# Designing a minibinder for an NlpC/P60 family protein

The target is an NlpC/P60 family protein.

Target sequence: MTPAELRVAEARSYIGVKWRHRGRKPWSLDCIGLVIRAVAAGGLEMVDRQNYGREPWNDGLRQEMRDQLGEPVEAWQPGDIALISWDGGAEPSHVGVIGDYPGGLSLIHSYSLVAVCEHRIDEAWHKRIIEVYRP

Starting binder sequence: MTNVERLFKNLRIQYNDQKKYFTGKQATKFRSKFAEIEQMIKRGDDPDVVVMRMIEVAEEMYATYKEGVRASQ

Predicted complex (target, then binder):
């Protein structure tokens, strides 16, 4: 399996796991915790910084992702890491793993309102994804 | 328990945690939406469609909850 395939498979293995602020355990994860585990399965160890409130670093999350994962890519692929802003790019506060679905891309993420879930990236979700990184 | 059923259980937990901030009309609306989702699951609708619907309802409940909390202050 490629590193990208390993990231997707690891993220999918947690579907249904409940959200927990700063969660890093296989039975409770926040959005960053899920990404750290997925990226590690692909062979890259992220620095696990937990000094954040319920919204991870706000504007600092973009810089943290760039520091850890490099400059954003333009073309999205399964296994990439998505940076998400709920309000159209003002302050990103969420992350997830891009997966593959028939006919398109999916997002695998630990969503505080739901759980670890996977769903299609439709037009509305595409607008929420403001940068994408390839570990 | 399937992943869709687990996510639906979590959605109902959210409702129970937030419902004290809903009007009776709002609570009835959300219970109707849960009945819809339950039917989607029972008839075997595409899991992607069911998950997207659950996310829409979760986001609507949270927005309603925030309005209710603000109004109670």
């Amino acid at each position: 399996m490629t590193p990208a395939e390993l990231r997707v498979a690891e993220a999918r293995s947690y579907i249904g796991v409940k959200w927990r602020h700063r969660g890093r355990k296989p039975w409770s994860l926040d959005c960053i915790g899920l990404v750290i585990r997925a990226v590690a399965a692909g062979g890259l160890e992220m620095v696990d910084r937990q000094n954040y409130g319920r919204e991870p670093w706000n504007d600092g999350l973009r810089q943290e992702m760039r520091d850890q994962l490099g400059e954003p890519v333009e073309a999205w692929q399964p296994g990439d890491i998505a940076l998400i802003s709920w309000d159209g790019g003002a302050e990103p506060s969420h992350v997830g793993v891009i997966g593959d679905y028939p006919g398109g891309l999916s997002l695998i993420h630990s969503y505080s309102l739901v759980a670890v879930c996977e769903h299609r990236i439709d037009e509305a979700w595409h607008k929420r994804i403001i940068e994408v990184y390839r570990p | 328990m399937t992943n869709v059923e687990r996510l639906f259980k979590n959605l109902r937990i959210q409702y129970n945690d937030q419902k004290k901030y809903f009007t009776g009309k709002q609570a009835t609306k959300f219970r109707s939406k849960f009945a819809e989702i339950e039917q989607m699951i029972k008839r075997g609708d595409d899991p992607d469609v069911v998950v997207m619907r659950m996310i829409e309802v979760a986001e609507e409940m949270y927005a309603t909850y925030k309005e209710g909390v603000r109004a109670s202050q």

All structures and outcomes here are computed predictions, untested by experiment.

## E59→Q

E59, on the binder's third helix, packs against and hydrogen-bonds to target Y111, and forms a salt bridge with target R128. Does E59→Q undermine what the starting sequence already does well?

Prediction: Yes, it undermines it severely.

The variant has no reliable bound pose. Glutamine keeps glutamate's size but lacks its charge, suggesting that the pairing with R128 matters. The starting sequence remains the parent sequence, on which the next design is built.

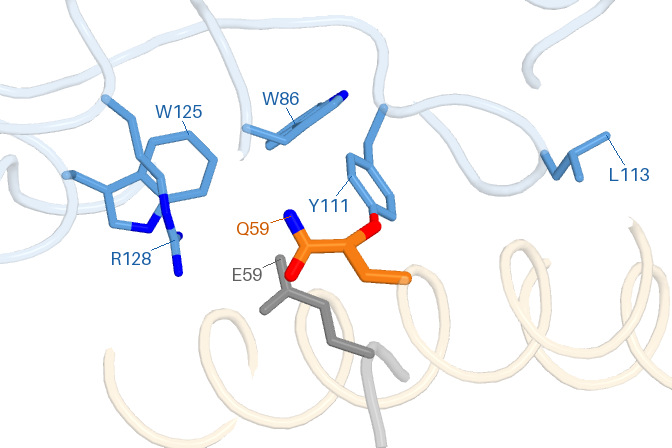
E59→Q, with the old side chain gray, the new one orange, and target residues including Y111 and R128 blue. The close-ups each come from a single predicted structure, whose polar contacts are dashed; a bond that most other predictions lack is treated as absent in the text.

## N3→L

On the binder's first helix, N3 rests against target I15. Will N3→L let the binder engage the target more strongly?

Prediction: No, far less strongly.

The binder can no longer be placed with confidence. Leucine looks a natural partner for isoleucine, so the original contact does not explain the loss. N3 stays.

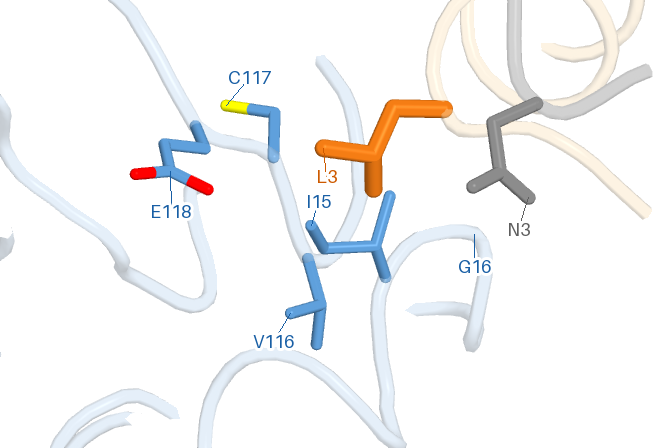
N3→L overlaid on the parent pose, near target I15, G16 and C117.

## I55→Y

Binder I55, on the third helix, packs against target Y111 and H119. How does the I55→Y variant compare with the parent sequence in affinity?

Prediction: It falls far short of the parent.

No dependable complex emerges. A long, rigid tyrosine probably cannot fit the space that isoleucine fills beside these rings. I55 is kept.

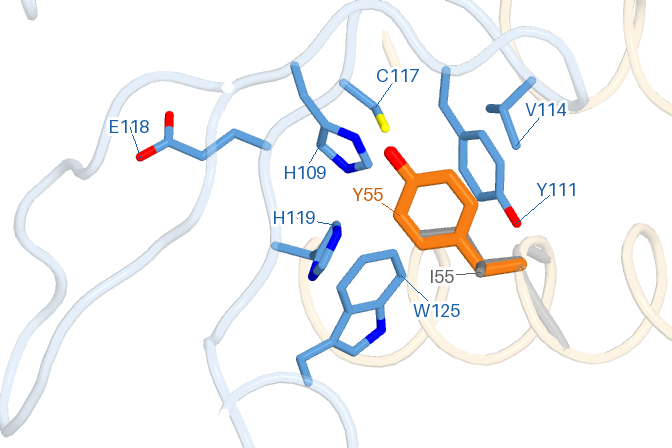
I55→Y overlaid on the parent pose, near target Y111, H119 and W125.

## V51→A

One helical turn away, binder V51 grazes target C117, E118 and H119. Is this a worse binder after V51→A?

Prediction: Yes, it binds much worse.

Its placement becomes uncertain. Although valine's contacts are light, its branched side chain may fill space that alanine leaves empty. The substitution is dropped.

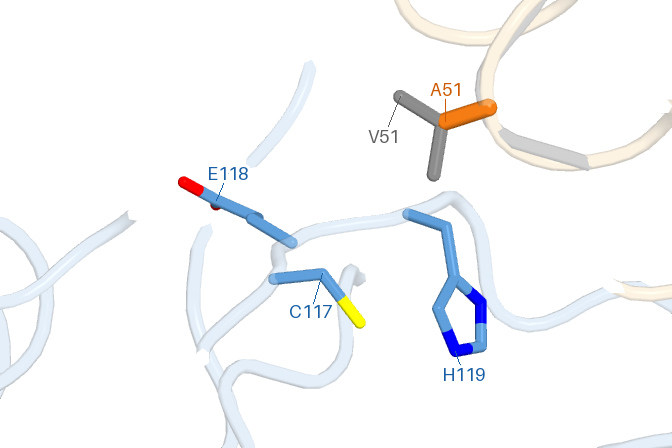
V51→A overlaid on the parent pose, beside target C117, E118 and H119.

## V51→Y

Tyrosine puts a much larger side chain where binder V51 brushes target C117, E118 and H119. What happens to affinity with V51→Y?

Prediction: Affinity falls sharply.

Again there is no trustworthy pose. With both alanine and tyrosine disfavored, this position seems to need something near valine's size, and V51 remains.

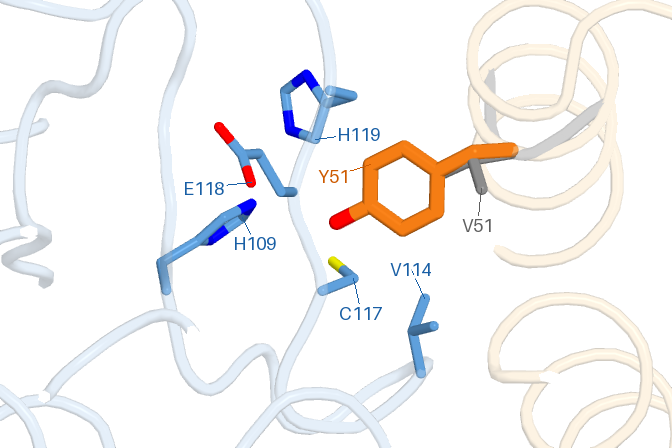
V51→Y overlaid on the parent pose, near target H109, C117 and H119.

## Q14→R

Binder Q14, on the first helix, only just reaches target L113. Might the Q14→R variant bind more poorly?

Prediction: No; it should bind better.

R14 packs against L113 and hydrogen-bonds to its backbone. Arginine plausibly suits this target loop because its hydrocarbon stem can lie along leucine while its tip donates a hydrogen bond. Q14→R joins the parent sequence.

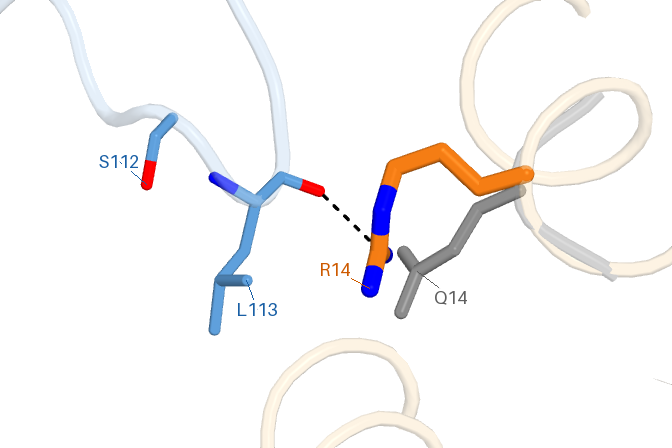
Q14→R beside target S112 and L113.

## N10→H

In the new parent, binder N10 makes only glancing contact with target G16, V114 and A115. Does N10→H undermine what the parent sequence does well?

Prediction: No, it builds on it.

From the first helix, H10 hydrogen-bonds to the backbone of target G16 and packs against target K18 and A115. The ring probably offers more reach and surface while staying polar. N10→H is carried forward.

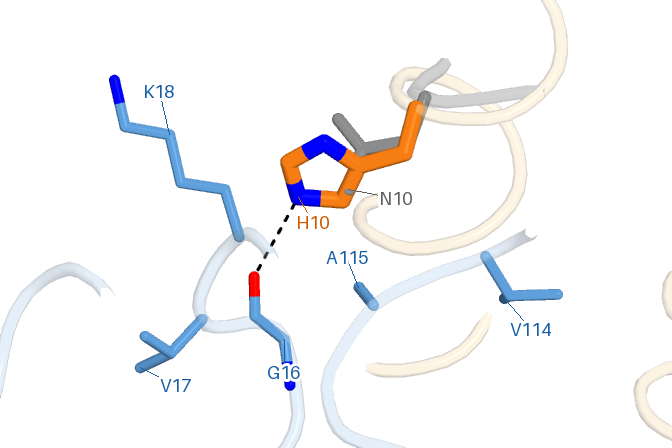
N10→H among target G16, K18, V114 and A115.

## D48→N

Binder D48, on the third helix, packs against target Y101 and R120, forming both a salt bridge with R120 and a hydrogen bond to its backbone. Will D48→N let the binder engage the target more strongly?

Prediction: Yes, more strongly.

N48 gives up the salt bridge but keeps the packing, adds target H119, and makes a backbone-to-backbone hydrogen bond with R120. Binder D46 now meets target Y101, and binder V51 settles against target C117 and H119. Meanwhile, binder L7 loses target V114, and binder H10 loses target K18 and A115.

A neutral residue may let this end of the helix seat more closely, outweighing those losses. D48→N enters the parent sequence.

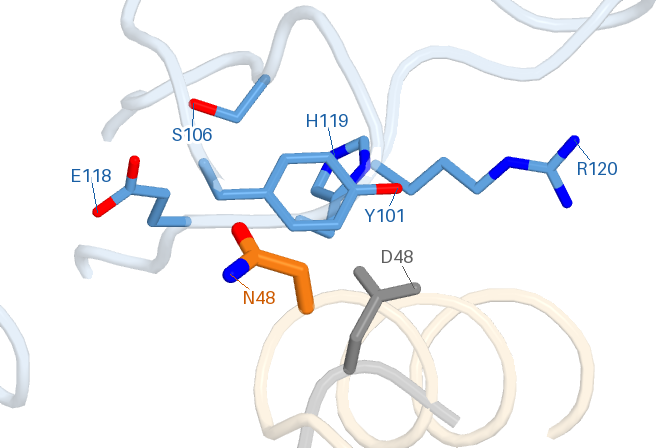
D48→N near target Y101, H119 and R120.

## V49→A

The neighboring binder residue, V49, has no lasting contact with the target. How does the V49→A variant compare with the parent sequence in affinity?

Prediction: It matches the parent closely.

A49 also stays clear of the target. Binder L7 and H10 regain their lost packing, while binder D46 loses target Y101 and binder N48 loses target H119 and the backbone bond to R120. These shifts may offset each other. V49 is retained.

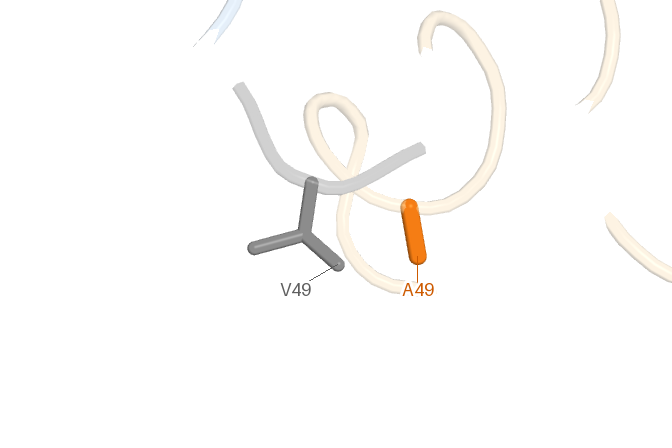
V49→A, with no target residue close enough to draw.

## F8→L

F8, on the binder's first helix, makes no consistent target contact. Is this a worse binder after F8→L?

Prediction: No, it binds about the same.

L8 is likewise uninvolved, and new packing between binder I55 and target W125 brings no evident benefit. The parent keeps F8.

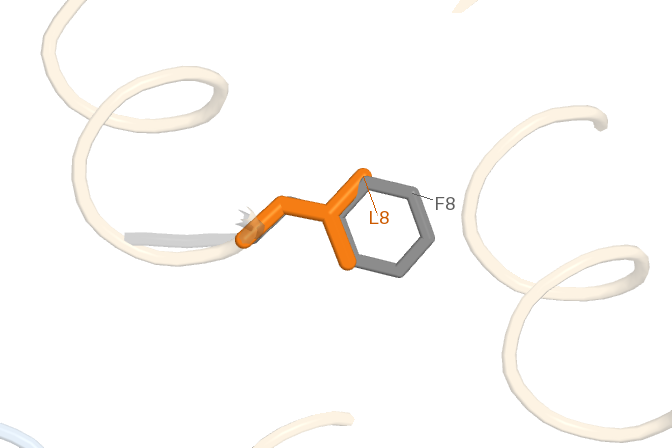
F8→L, with no target residue near enough to show.

## S32→N

S32 sits on the binder's second helix without a regular target partner. What happens to affinity with S32→N?

Prediction: Affinity holds steady.

N32 finds no partner either, as seems reasonable for a polar swap outside the interface. The substitution is not adopted.

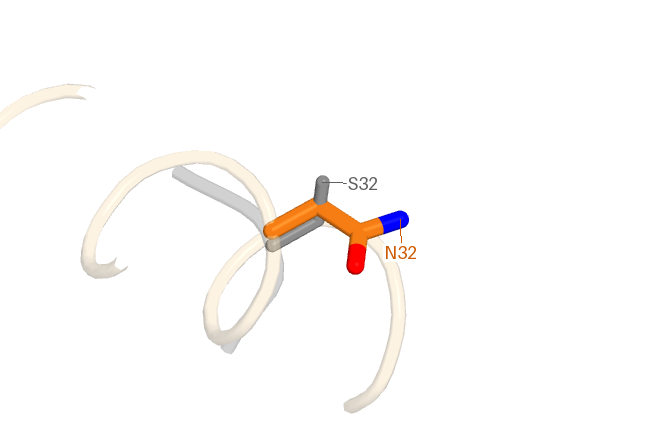
S32→N, with no target residue within drawing range.

## R14→K

Binder R14 now packs against target L113 and hydrogen-bonds to the backbones of target S112 and L113. Might the R14→K variant bind more poorly?

Prediction: No; binding should be similar.

K14 keeps only the bond to S112. Since either residue is favored over glutamine, a long, positively charged donor that reaches this loop may be enough. R14 stays.

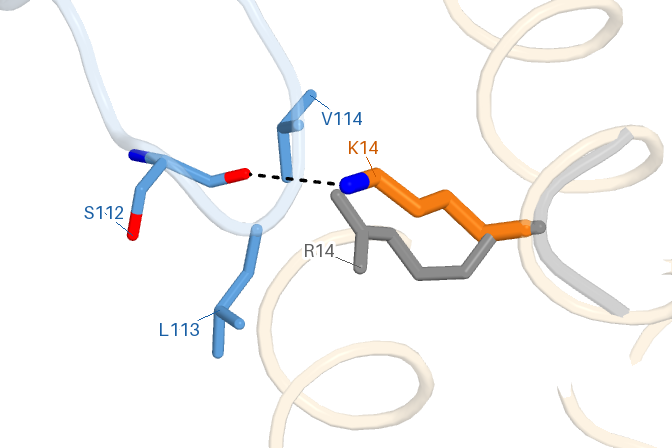
R14→K beside target S112, L113 and V114.

## Y62→N

Binder Y62, on the third helix, leans against target L113. Does Y62→N undermine what the parent sequence does well?

Prediction: No, it keeps pace.

The smaller N62 still packs against L113, so the aromatic ring appears dispensable. The parent sequence is unchanged.

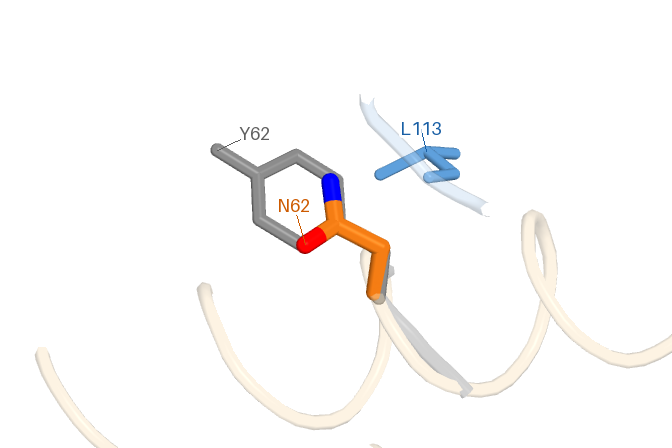
Y62→N next to target L113.

## N48→K

Binder N48 contacts target Y101, H119 and R120, sharing a backbone hydrogen bond with R120. Will N48→K let the binder engage the target more strongly?

Prediction: No, less strongly.

K48 touches only Y101. Binder D46 and V51 lose their target packing, although binder H10 regains target K18 and A115 and binder M52 reaches target H119. Lysine's length and positive charge probably sit badly beside R120. Neutral asparagine, favored over both charged residues, remains.

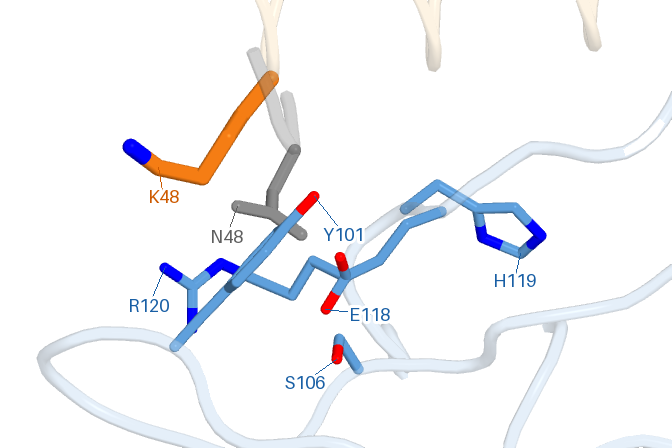
N48→K near target Y101, H119 and R120.

## R6→N

On the first helix, binder R6 skims target G16. How does the R6→N variant compare with the parent sequence in affinity?

Prediction: It is a close match.

N6 has no persistent target contact, implying that the light touch on G16 contributes little. R6 is left in place.

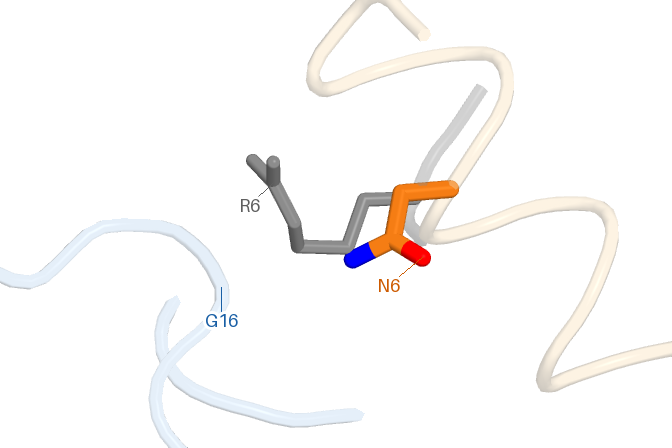
R6→N near target G16.

## P47→E

Binder P47, at the start of the third helix, lightly touches target E118. Is this a worse binder after P47→E?

Prediction: Yes, it binds worse.

E47 makes no stable target contact, and losing so faint a touch hardly explains the result. Proline may help shape the helix start, or glutamate may be repelled by E118. P47 is kept.

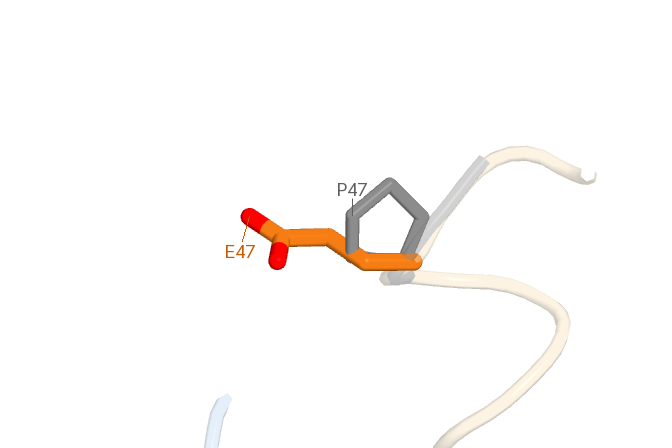
P47→E, with no target residue close enough to draw.

## The final design: Q14→R + N10→H + D48→N

The best design overall carries these three substitutions. It has a confidently modelled interface and is predicted to bind far better than the starting sequence.

Final binder sequence: MTNVERLFKHLRIRYNDQKKYFTGKQATKFRSKFAEIEQMIKRGDDPNVVVMRMIEVAEEMYATYKEGVRASQ

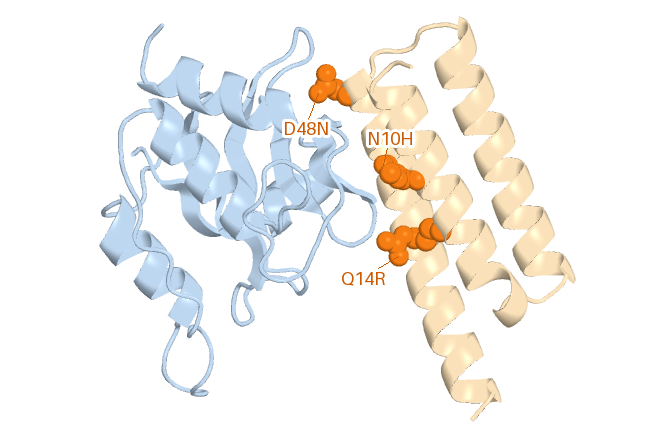
The final complex, with the target pale blue, the binder pale orange, and side chains changed from the start as orange spheres.

## What this target wants from a binder

On the binder's third helix, the predictions favor branched hydrophobic residues: V51 against target C117 and H119, and I55 against target Y111 and H119. They also favor a negative charge at binder position 59, facing target R128, but a neutral amide at 48, beside target R120. A nearby arginine does not always call for an acid.

On the first helix, they favor side chains that hydrogen-bond to the backbone of target loops: histidine at 10 for G16, and arginine or lysine at 14 for the S112–L113 loop.

They argue against tyrosine at binder positions 51 or 55, alanine at 51, glutamine at 59, lysine at 48, leucine in place of N3, and glutamate in place of P47. Binder positions 6, 8, 32, 49 and 62 each tolerate the one substitution tried, with no clear predicted gain.